# Replacements in a minibinder against a ChsH2 OB-fold protein

The starting design was a 76-residue minibinder of strands and helices that had no dependable predicted position on its target, a bacterial ChsH2 C-terminal OB-fold domain-containing protein. All structures and binding outcomes here were computed from models of the complex rather than measured.

Target, possibly one domain of the full protein: MSEKDPQTTPQPPSRVVSVEDQPFWDALDAGTFMLARCTCGASYARSQACLRCGANAQALTWGPASGRGTVRTFIVFDKPYHPYFKERLPYVVAVVALEEGPEITTNVIDTDVANVKIGMPVRIIIRKRGEHAIHQASARV

Starting binder: MFNDDDDDYFIVRLNVGDKIYEIKLYPKDKLSPEKFFEIAEFFASLAQNENMTEEEIYERVSKLAKIYDFDWEIIQ

Here is the predicted structure of the unmutated complex.
């Protein structure tokens, strides 16, 4: 029996899912963080043509990623833009450089905001949020 | 039910090389989650150029402000 009443708790912002990225989001809901991989070795966080060899987006294959990365840069938000964030201030949005090469933008969690710095190691974790999963960058590596 | 915050702005802190910039943004309308993350990604990608000058920051943020319809200022 759930302890939460979703009708009285602010819900997180909805995620936007393109058709081309559906495999990423389906895998995330199943507990796997994936990247789109080209046979040339390049990896991408979204469905796209390979910038290294020119293969079209349909030639790339989604596959599991390590989740390991470092903070490339970050932004601290001190005011909410959405009621979901009112009780979660301050919060951090970072560009995370994944070890496979691509960069993603997500929240940095599991640390005080004052401890976030460029070069800091993080690990992508998957958390359930209502019916769907989200991915965030945890400082607990 | 949305219990709105009175504030009409938010502050973005950027690290560009060894410098820290604080930029106060005043959106004209309430931002959707999609637009909020687009703006956040813009600022994060802006900071990736460690050699970016303050003048280049002004130029790029000014262009973003026209697209997303917000006023802004650098806090020093």
């Amino acid at each position: 029996m759930s302890e939460k009443d979703p009708q009285t708790t602010p819900q997180p912002p909805s995620r936007v899912v393109s058709v081309e990225d559906q495999p990423f989001w389906d895998a995330l809901d199943a507990g796997t963080f994936m990247l789109a991989r080209c046979t040339c070795g390049a990896s991408y966080a979204r469905s796209q043509a390979c910038l290294r060899c020119g293969a079209n987006a349909q030639a790339l294959t989604w596959g599991p990623a390590s989740g390991r990365g470092t903070v490339r840069t970050f932004i601290v938000f001190d005011k909410p833009y959405h009621p979901y964030f009112k009780e979660r201030l301050p919060y951090v949005v970072a560009v995370v450089a994944l070890e496979e090469g691509p960069e993603i933008t997500t929240n940095v969690i599991d640390t005080d905001v004052a401890n976030v710095k460029i070069g800091m190691p993080v690990r992508i974790i998957i958390r359930k949020r209502g019916e769907h999963a989200i991915h965030q960058a945890s400082a607990r590596v | 039910m949305f219990n709105d915050d009175d504030d009409d702005y938010f502050i973005v802190r950027l690290n560009v090389g060894d410098k820290i910039y604080e930029i106060k943004l005043y959106p004209k309308d309430k931002l959707s989650p999609e637009k909020f993350f687009e703006i956040a990604e813009f600022f994060a990608s802006l900071a990736q150029n460690e050699n970016m000058t303050e003048e280049e920051i002004y130029e790029r943020v000014s262009k973003l402000a026209k697209i997303y319809d917000f006023d802004w200022e650098i806090i020093q």

Each candidate was made from the best design so far, the parent, and compared with it. All replacements were in the binder.

## F2L, F43M and A44R

With F2L, F43M and A44R on the binder, predicted binding was down against the parent. Position 2 lay in the N-terminal loop, and 43 and 44 in the first helix. Neither design could be placed reliably, so no contacts explained the decline, and the starting design remained the parent.

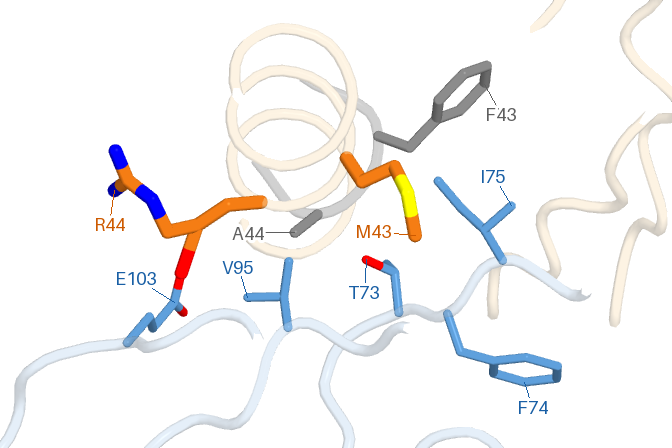
A44R and F43M near target T73, F74, I75, V95 and E103, with the old binder overlaid on the new pose, old side chains gray, new ones orange and target residues blue. Dashes in these pictures mark polar contacts in a single prediction; only those that persist from model to model count as bonds in the text.

## D5E, Y9I and E50F

The computed effect of D5E, Y9I and E50F on binding was neutral. All lay in loops, where lengthening an acid and introducing hydrophobic side chains still left the binder without a defined site. None was kept.

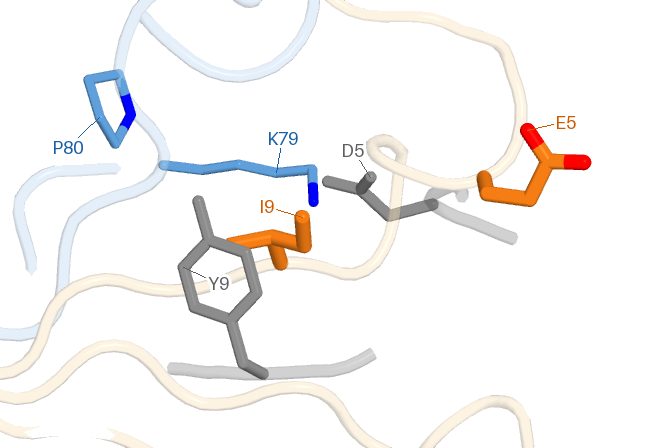
Y9I and D5E with target K79 and P80.

## F2N, D7Q and A44N

The predicted affinity conferred by F2N, D7Q and A44N far exceeded the parent's. The binder now docked in a defined way. From the first helix, N44 hydrogen-bonded to target T73 and the backbone of F74 and V93, and nestled against T73, F74, I75 and V95.

An amide can both donate and accept hydrogen bonds, which alanine's methyl cannot. Since the binder's loop residues N2 and Q7 made no consistent contact, N44 was the likeliest contributor, though it was not tested alone. This candidate became the parent.

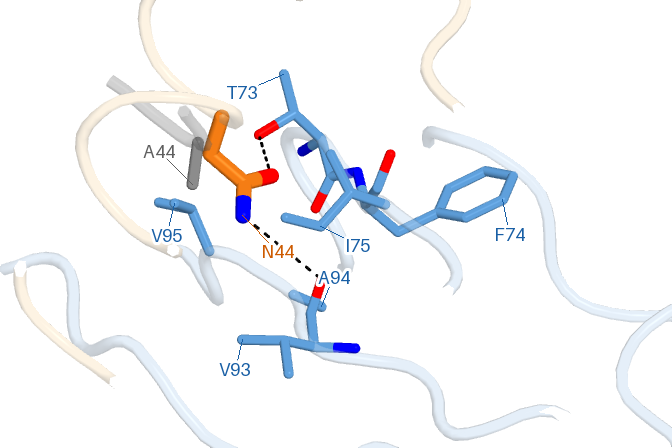
A44N among target T73, F74, I75, V93 and V95.

## R13Y, N15Q and Q48K

The modelled verdict on R13Y, N15Q and Q48K was greatly improved binding. The binder shifted, and its first strand paired with the target in a new register: the backbone hydrogen bond at position 13 moved from target V76 to F74, and that of binder I11 from target D78 to V76.

Y13 lay against target F74 and V76, a hydrophobic surface plausibly better suited to a ring than to arginine. Q15 reached target I118, where the shorter asparagine had no regular partner. In the helix, Q48 had rested on target T73, whereas K48 formed a salt bridge with E103. The gain could not be assigned to any one change. All were carried into the new parent, in which N44 hydrogen-bonded to target T73 and E103.

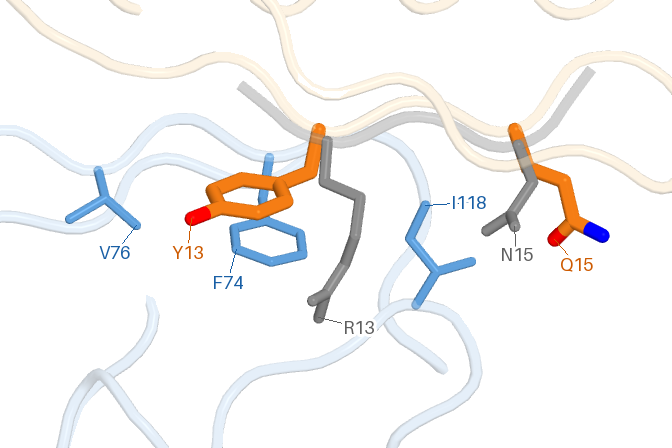
R13Y and N15Q with target F74, V76 and I118, the old binder overlaid on the new pose.

## N3H, I20E and N44A

Introducing N3H, I20E and N44A gave much looser predicted binding. A44 still touched target V95 but gave up the hydrogen bonds to T73 and E103. On the binder's second strand, E20 only grazed target I118, against which isoleucine had packed, while position 3 stayed out of contact. Both the missing amide and a charge beside a hydrophobic residue could have hurt.

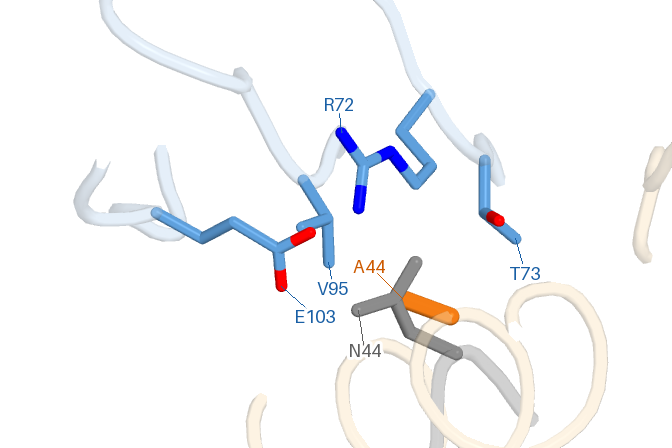
N44A with target R72, T73, V95 and E103.

## V12L, N44A and Y58E

With V12L, N44A and Y58E, computed binding went down sharply. L12 met target I75 as valine had, and position 58, in the second helix, stayed off the interface. A44 again lacked the hydrogen bonds to target T73 and E103, and binder F36 came away from target I75. The recurrence pointed toward N44A, without clearing its companions.

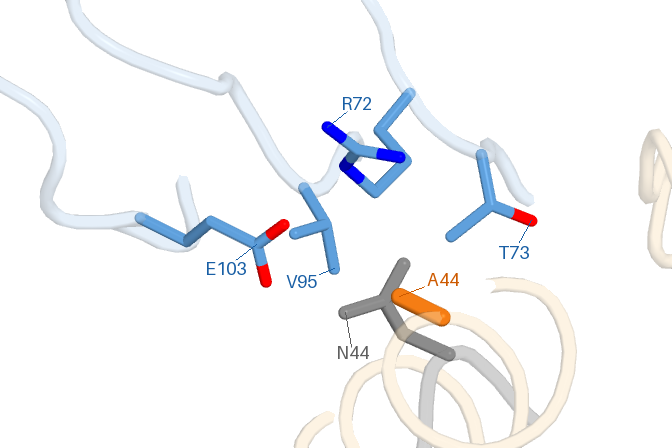
N44A beside target T73 and E103, with R72 and V95.

## F10Y, Y13M and F36Y

F10Y, Y13M and F36Y left predicted binding far below the parent's. Binder F36 had sat among target I75, F77 and F85. Tyrosine there hydrogen-bonded to the target backbone at I75, F77 and Y91, and exchanged F85 for L89 and V93. Y10 kept its partners, while M13 held its strand pairing but traded target V76 for I118.

The binder also shifted, pulling its D8 and P27 off target Y81 and its P33 off target F85. Accommodating a new hydroxyl may have cost more packing than the hydrogen bonds repaid.

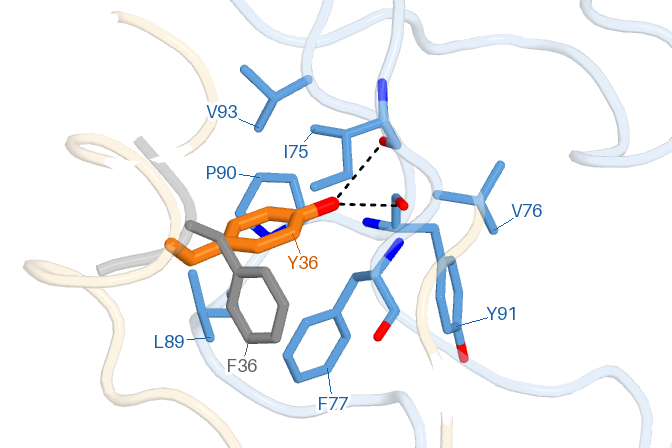
F36Y with target I75, F77, L89, Y91 and V93, the old binder overlaid on the new pose.

## V12L, P33L and N44A

The modelled effect of V12L, P33L and N44A was strongly detrimental. P33, early in the first helix, had fitted against target P13, H82, Y84 and F85, and leucine lost Y84. L12 retained target I75, while A44 again made no hydrogen bonds. Because V12L and N44A had already appeared together in a large decline, the proline's own importance remained uncertain.

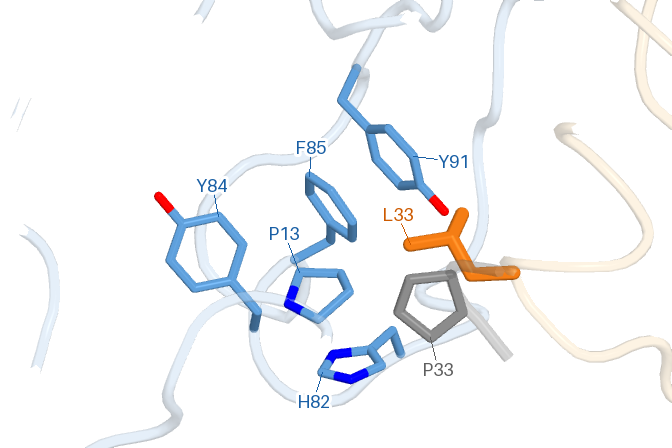
P33L among target P13, H82, Y84 and F85.

## Y9F, A40V and K48M

The expected affinity with Y9F, A40V and K48M trailed the parent's by a wide margin. Neutral M48 could not keep the salt bridge to target E103, and F9 merely brushed target D78 and Y81. V40, in the helix, added target V93 to its I75 contact, but binder D8, L14 and P33 lost packing. The missing charge, or extra bulk beneath the helix, could have been responsible.

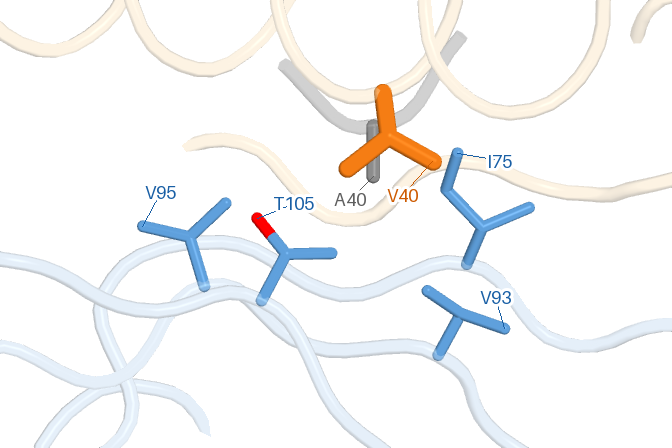
A40V with target I75, V93, V95 and T105.

## F37N, N44S and K48R

For F37N, N44S and K48R, the computed verdict was much worse binding. Binder F37 had spanned target P13, V93, T105 and T106, whereas the small, polar N37 scarcely reached T105. S44 kept the hydrogen bond to target E103 but lost that to T73. R48 preserved the salt bridge, yet brought its charge close to target R72. Each helix replacement thus had a plausible cost.

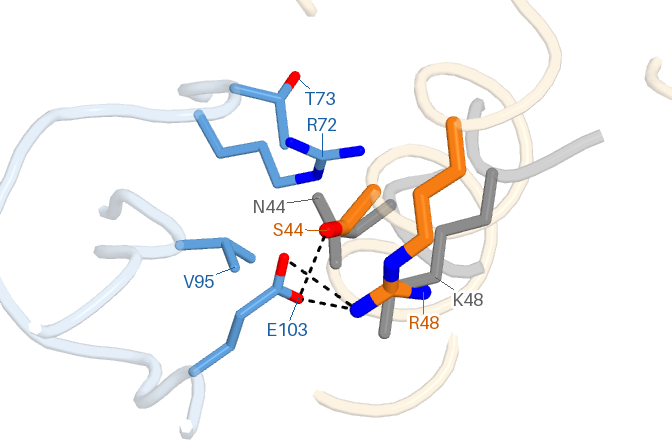
N44S and K48R with target R72, T73, V95 and E103.

## Y13F, S45D and Y58R

Introducing Y13F, S45D and Y58R left predicted binding about steady. F13 reproduced tyrosine's backbone bond to target F74 and its packing against F74 and V76, suggesting that the hydroxyl was dispensable. Binder helix positions 45 and 58 took on charges without engaging the target. The parent was retained.

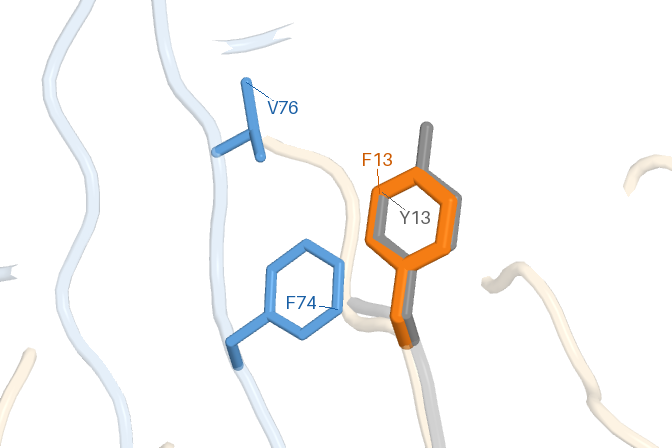
Y13F against target F74 and V76.

## Y13D, K30L and E34Q

With Y13D, K30L and E34Q, modelled binding fell steeply, and the binder could no longer be placed reliably. In the parent, K30 had leaned on target Y81, and E34 had touched target P13 and hydrogen-bonded to the S14 backbone. Aspartate at 13 was a reasonable suspect, being a poor strand former and ill matched to target F74 and V76, but there were no trustworthy new contacts to check.

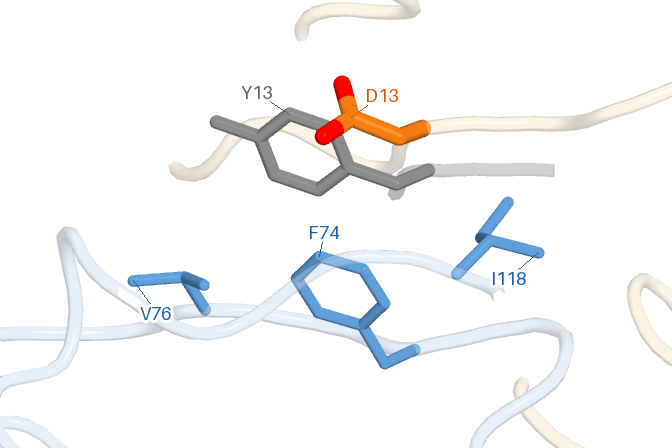
Y13D with target F74, V76 and I118, the candidate overlaid on the parent's pose.

## L14F, I20V and E34H

L14F, I20V and E34H left computed binding roughly flat against the parent. F14 still rested on target T73 and V20 on target I118, while H34 kept the hydrogen bond to the target's S14 backbone but left P13. Binder D8, P33 and F36 also lost some packing, a warning against blaming those same losses for declines elsewhere. The replacements were not kept.

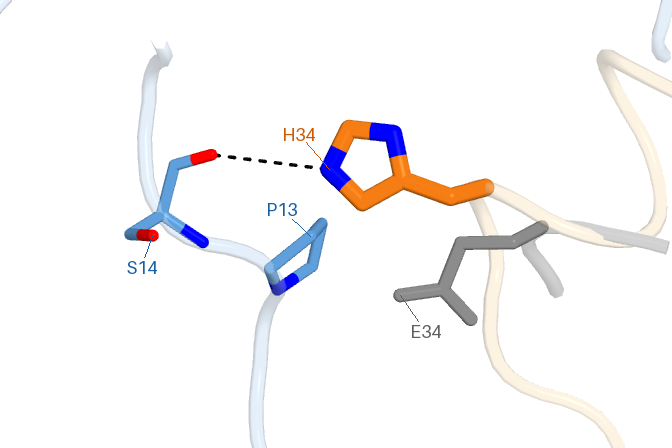
E34H beside target P13 and S14.

## D8E, Q15R and K48P

The predicted effect of D8E, Q15R and K48P was severely detrimental, and no reliable docking remained. The parent had used D8 for a salt bridge to target K79, Q15 to contact I118, and K48 to pair with E103. Proline removed that positive charge and may also have distorted the helix, although its share could not be separated from the others.

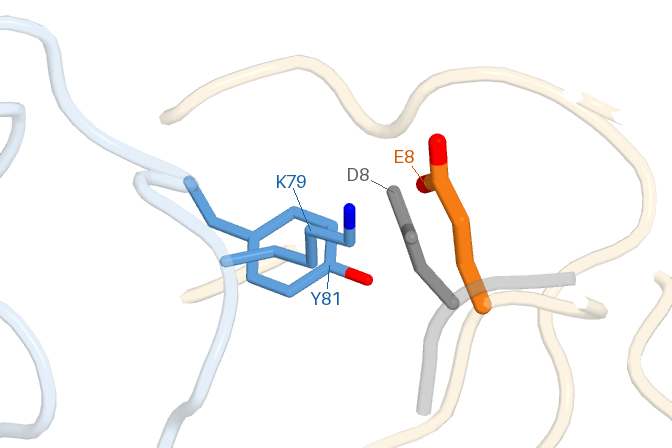
D8E with target K79 and Y81.

## Y9K, I20V and N44T

The modelled affinity with Y9K, I20V and N44T fell far short of the parent's, again without a settled placement. I20V had been tolerated in other company, and Y9 had no regular partner, which cast suspicion on N44T. Short, branched threonine probably could not bridge target T73 and E103 as asparagine had, though the new charge at 9 might also have mattered.

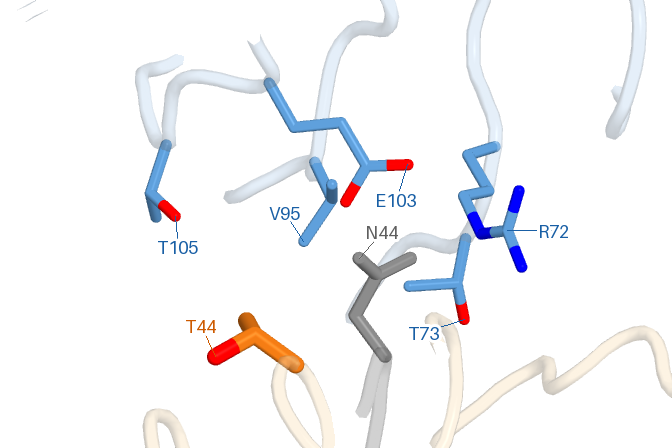
N44T with target R72, T73, V95, E103 and T105.

## F10M, E34I and K48L

The verdict predicted for F10M, E34I and K48L was greatly worsened binding. On the first strand, M10 kept target F77 but exchanged I75 for Y81. I34 let go of target P13 and S14, and L48 only skimmed target R72 and E103. As with methionine at 48, loss of the salt bridge accompanied a large decline, though the missing ring at 10 offered another explanation.

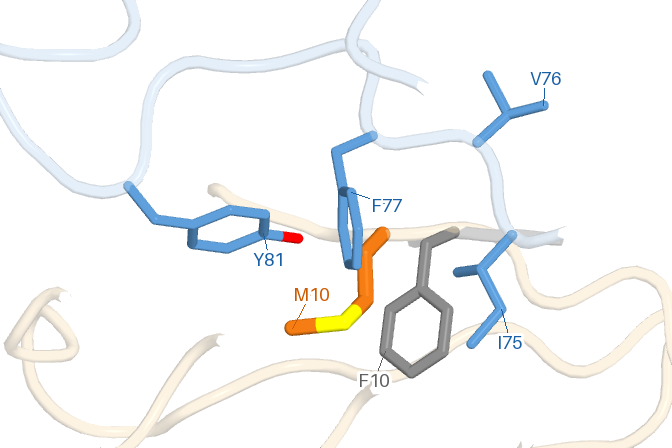
F10M among target I75, V76, F77 and Y81.

## I11L, Y13V and L14S

Introducing I11L, Y13V and L14S gave essentially unchanged computed binding. L11 and V13 maintained the backbone bonds to target V76 and F74. V13 packed against target F74 and I118, and S14 added a hydrogen bond to target T73, while binder I20 lost its contact with I118. Pairing through the backbone probably explained this tolerance of different side chains. The parent stayed.

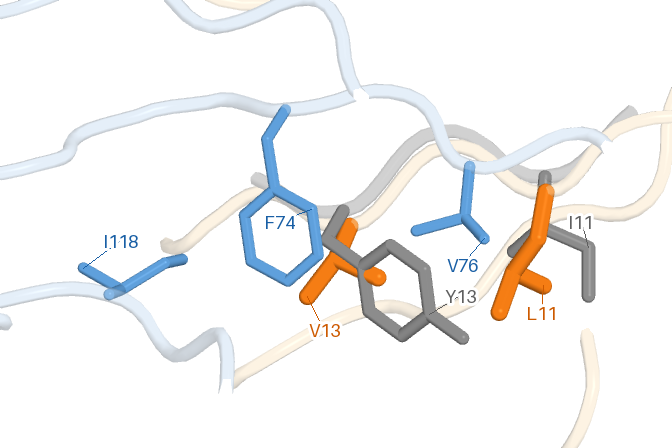
Y13V and I11L with target F74, V76 and I118.

## I11V, L31M and E41D

With I11V, L31M and E41D, predicted binding went down. V11 kept its backbone bond to target V76, and loop residue M31 lost only a glancing contact with target F85. In the helix, D41 still hydrogen-bonded to target T105 but no longer packed against it. The shorter acid may have fitted less closely, though these small differences did not clearly explain the result.

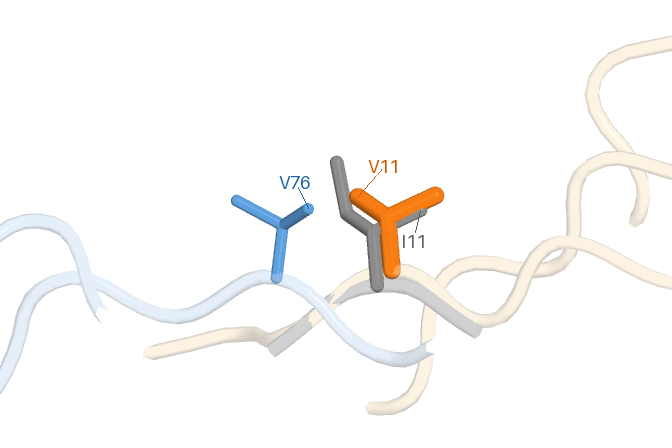
I11V beside target V76.

## What this target wanted from a binder

The best design overall carried F2N, D7Q and A44N together with R13Y, N15Q and Q48K, and was predicted to bind far better than the start.

Final binder: MNNDDDQDYFIVYLQVGDKIYEIKLYPKDKLSPEKFFEIAEFFNSLAKNENMTEEEIYERVSKLAKIYDFDWEIIQ

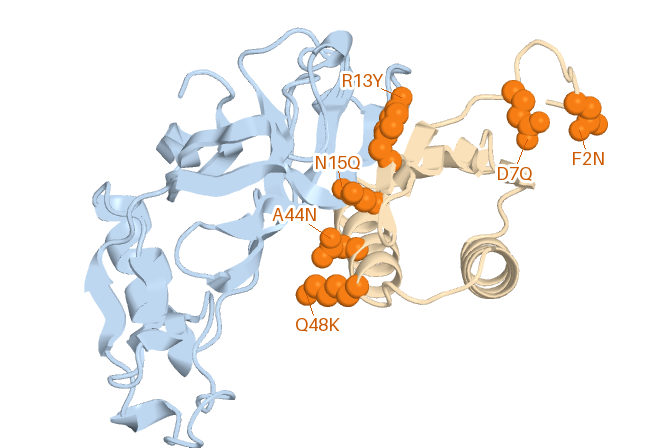
The whole final complex, with the target pale blue, the binder pale orange and side chains that differ from the start as orange spheres.

The predictions favored a binder that paired a strand with target F74 to V76 and laid a helix alongside. Binder positions 11 and 13 supplied the backbone bonds, with tyrosine, phenylalanine or valine acceptable at 13. Hydrophobic F10, V12, F36 and I39 and a small A40 gathered around target I75, while binder F37 covered target V93 and T105, and P33 met the target's aromatic patch at H82, Y84 and F85.

Among polar residues, the predictions most consistently favored asparagine at 44, bonding to target T73 and E103, and lysine at 48, pairing with E103. Binder D8 and E41 added links to target K79 and T105. Binder positions 14, 20, 34, 45 and 58 allowed some variation.

Since replacements always came in groups, the cautions were inferences. The models disfavored candidates that replaced N44 or K48, put acids at 13 or 20 beside hydrophobic target residues, enlarged A40, or altered the phenylalanines at 10, 36 and 37.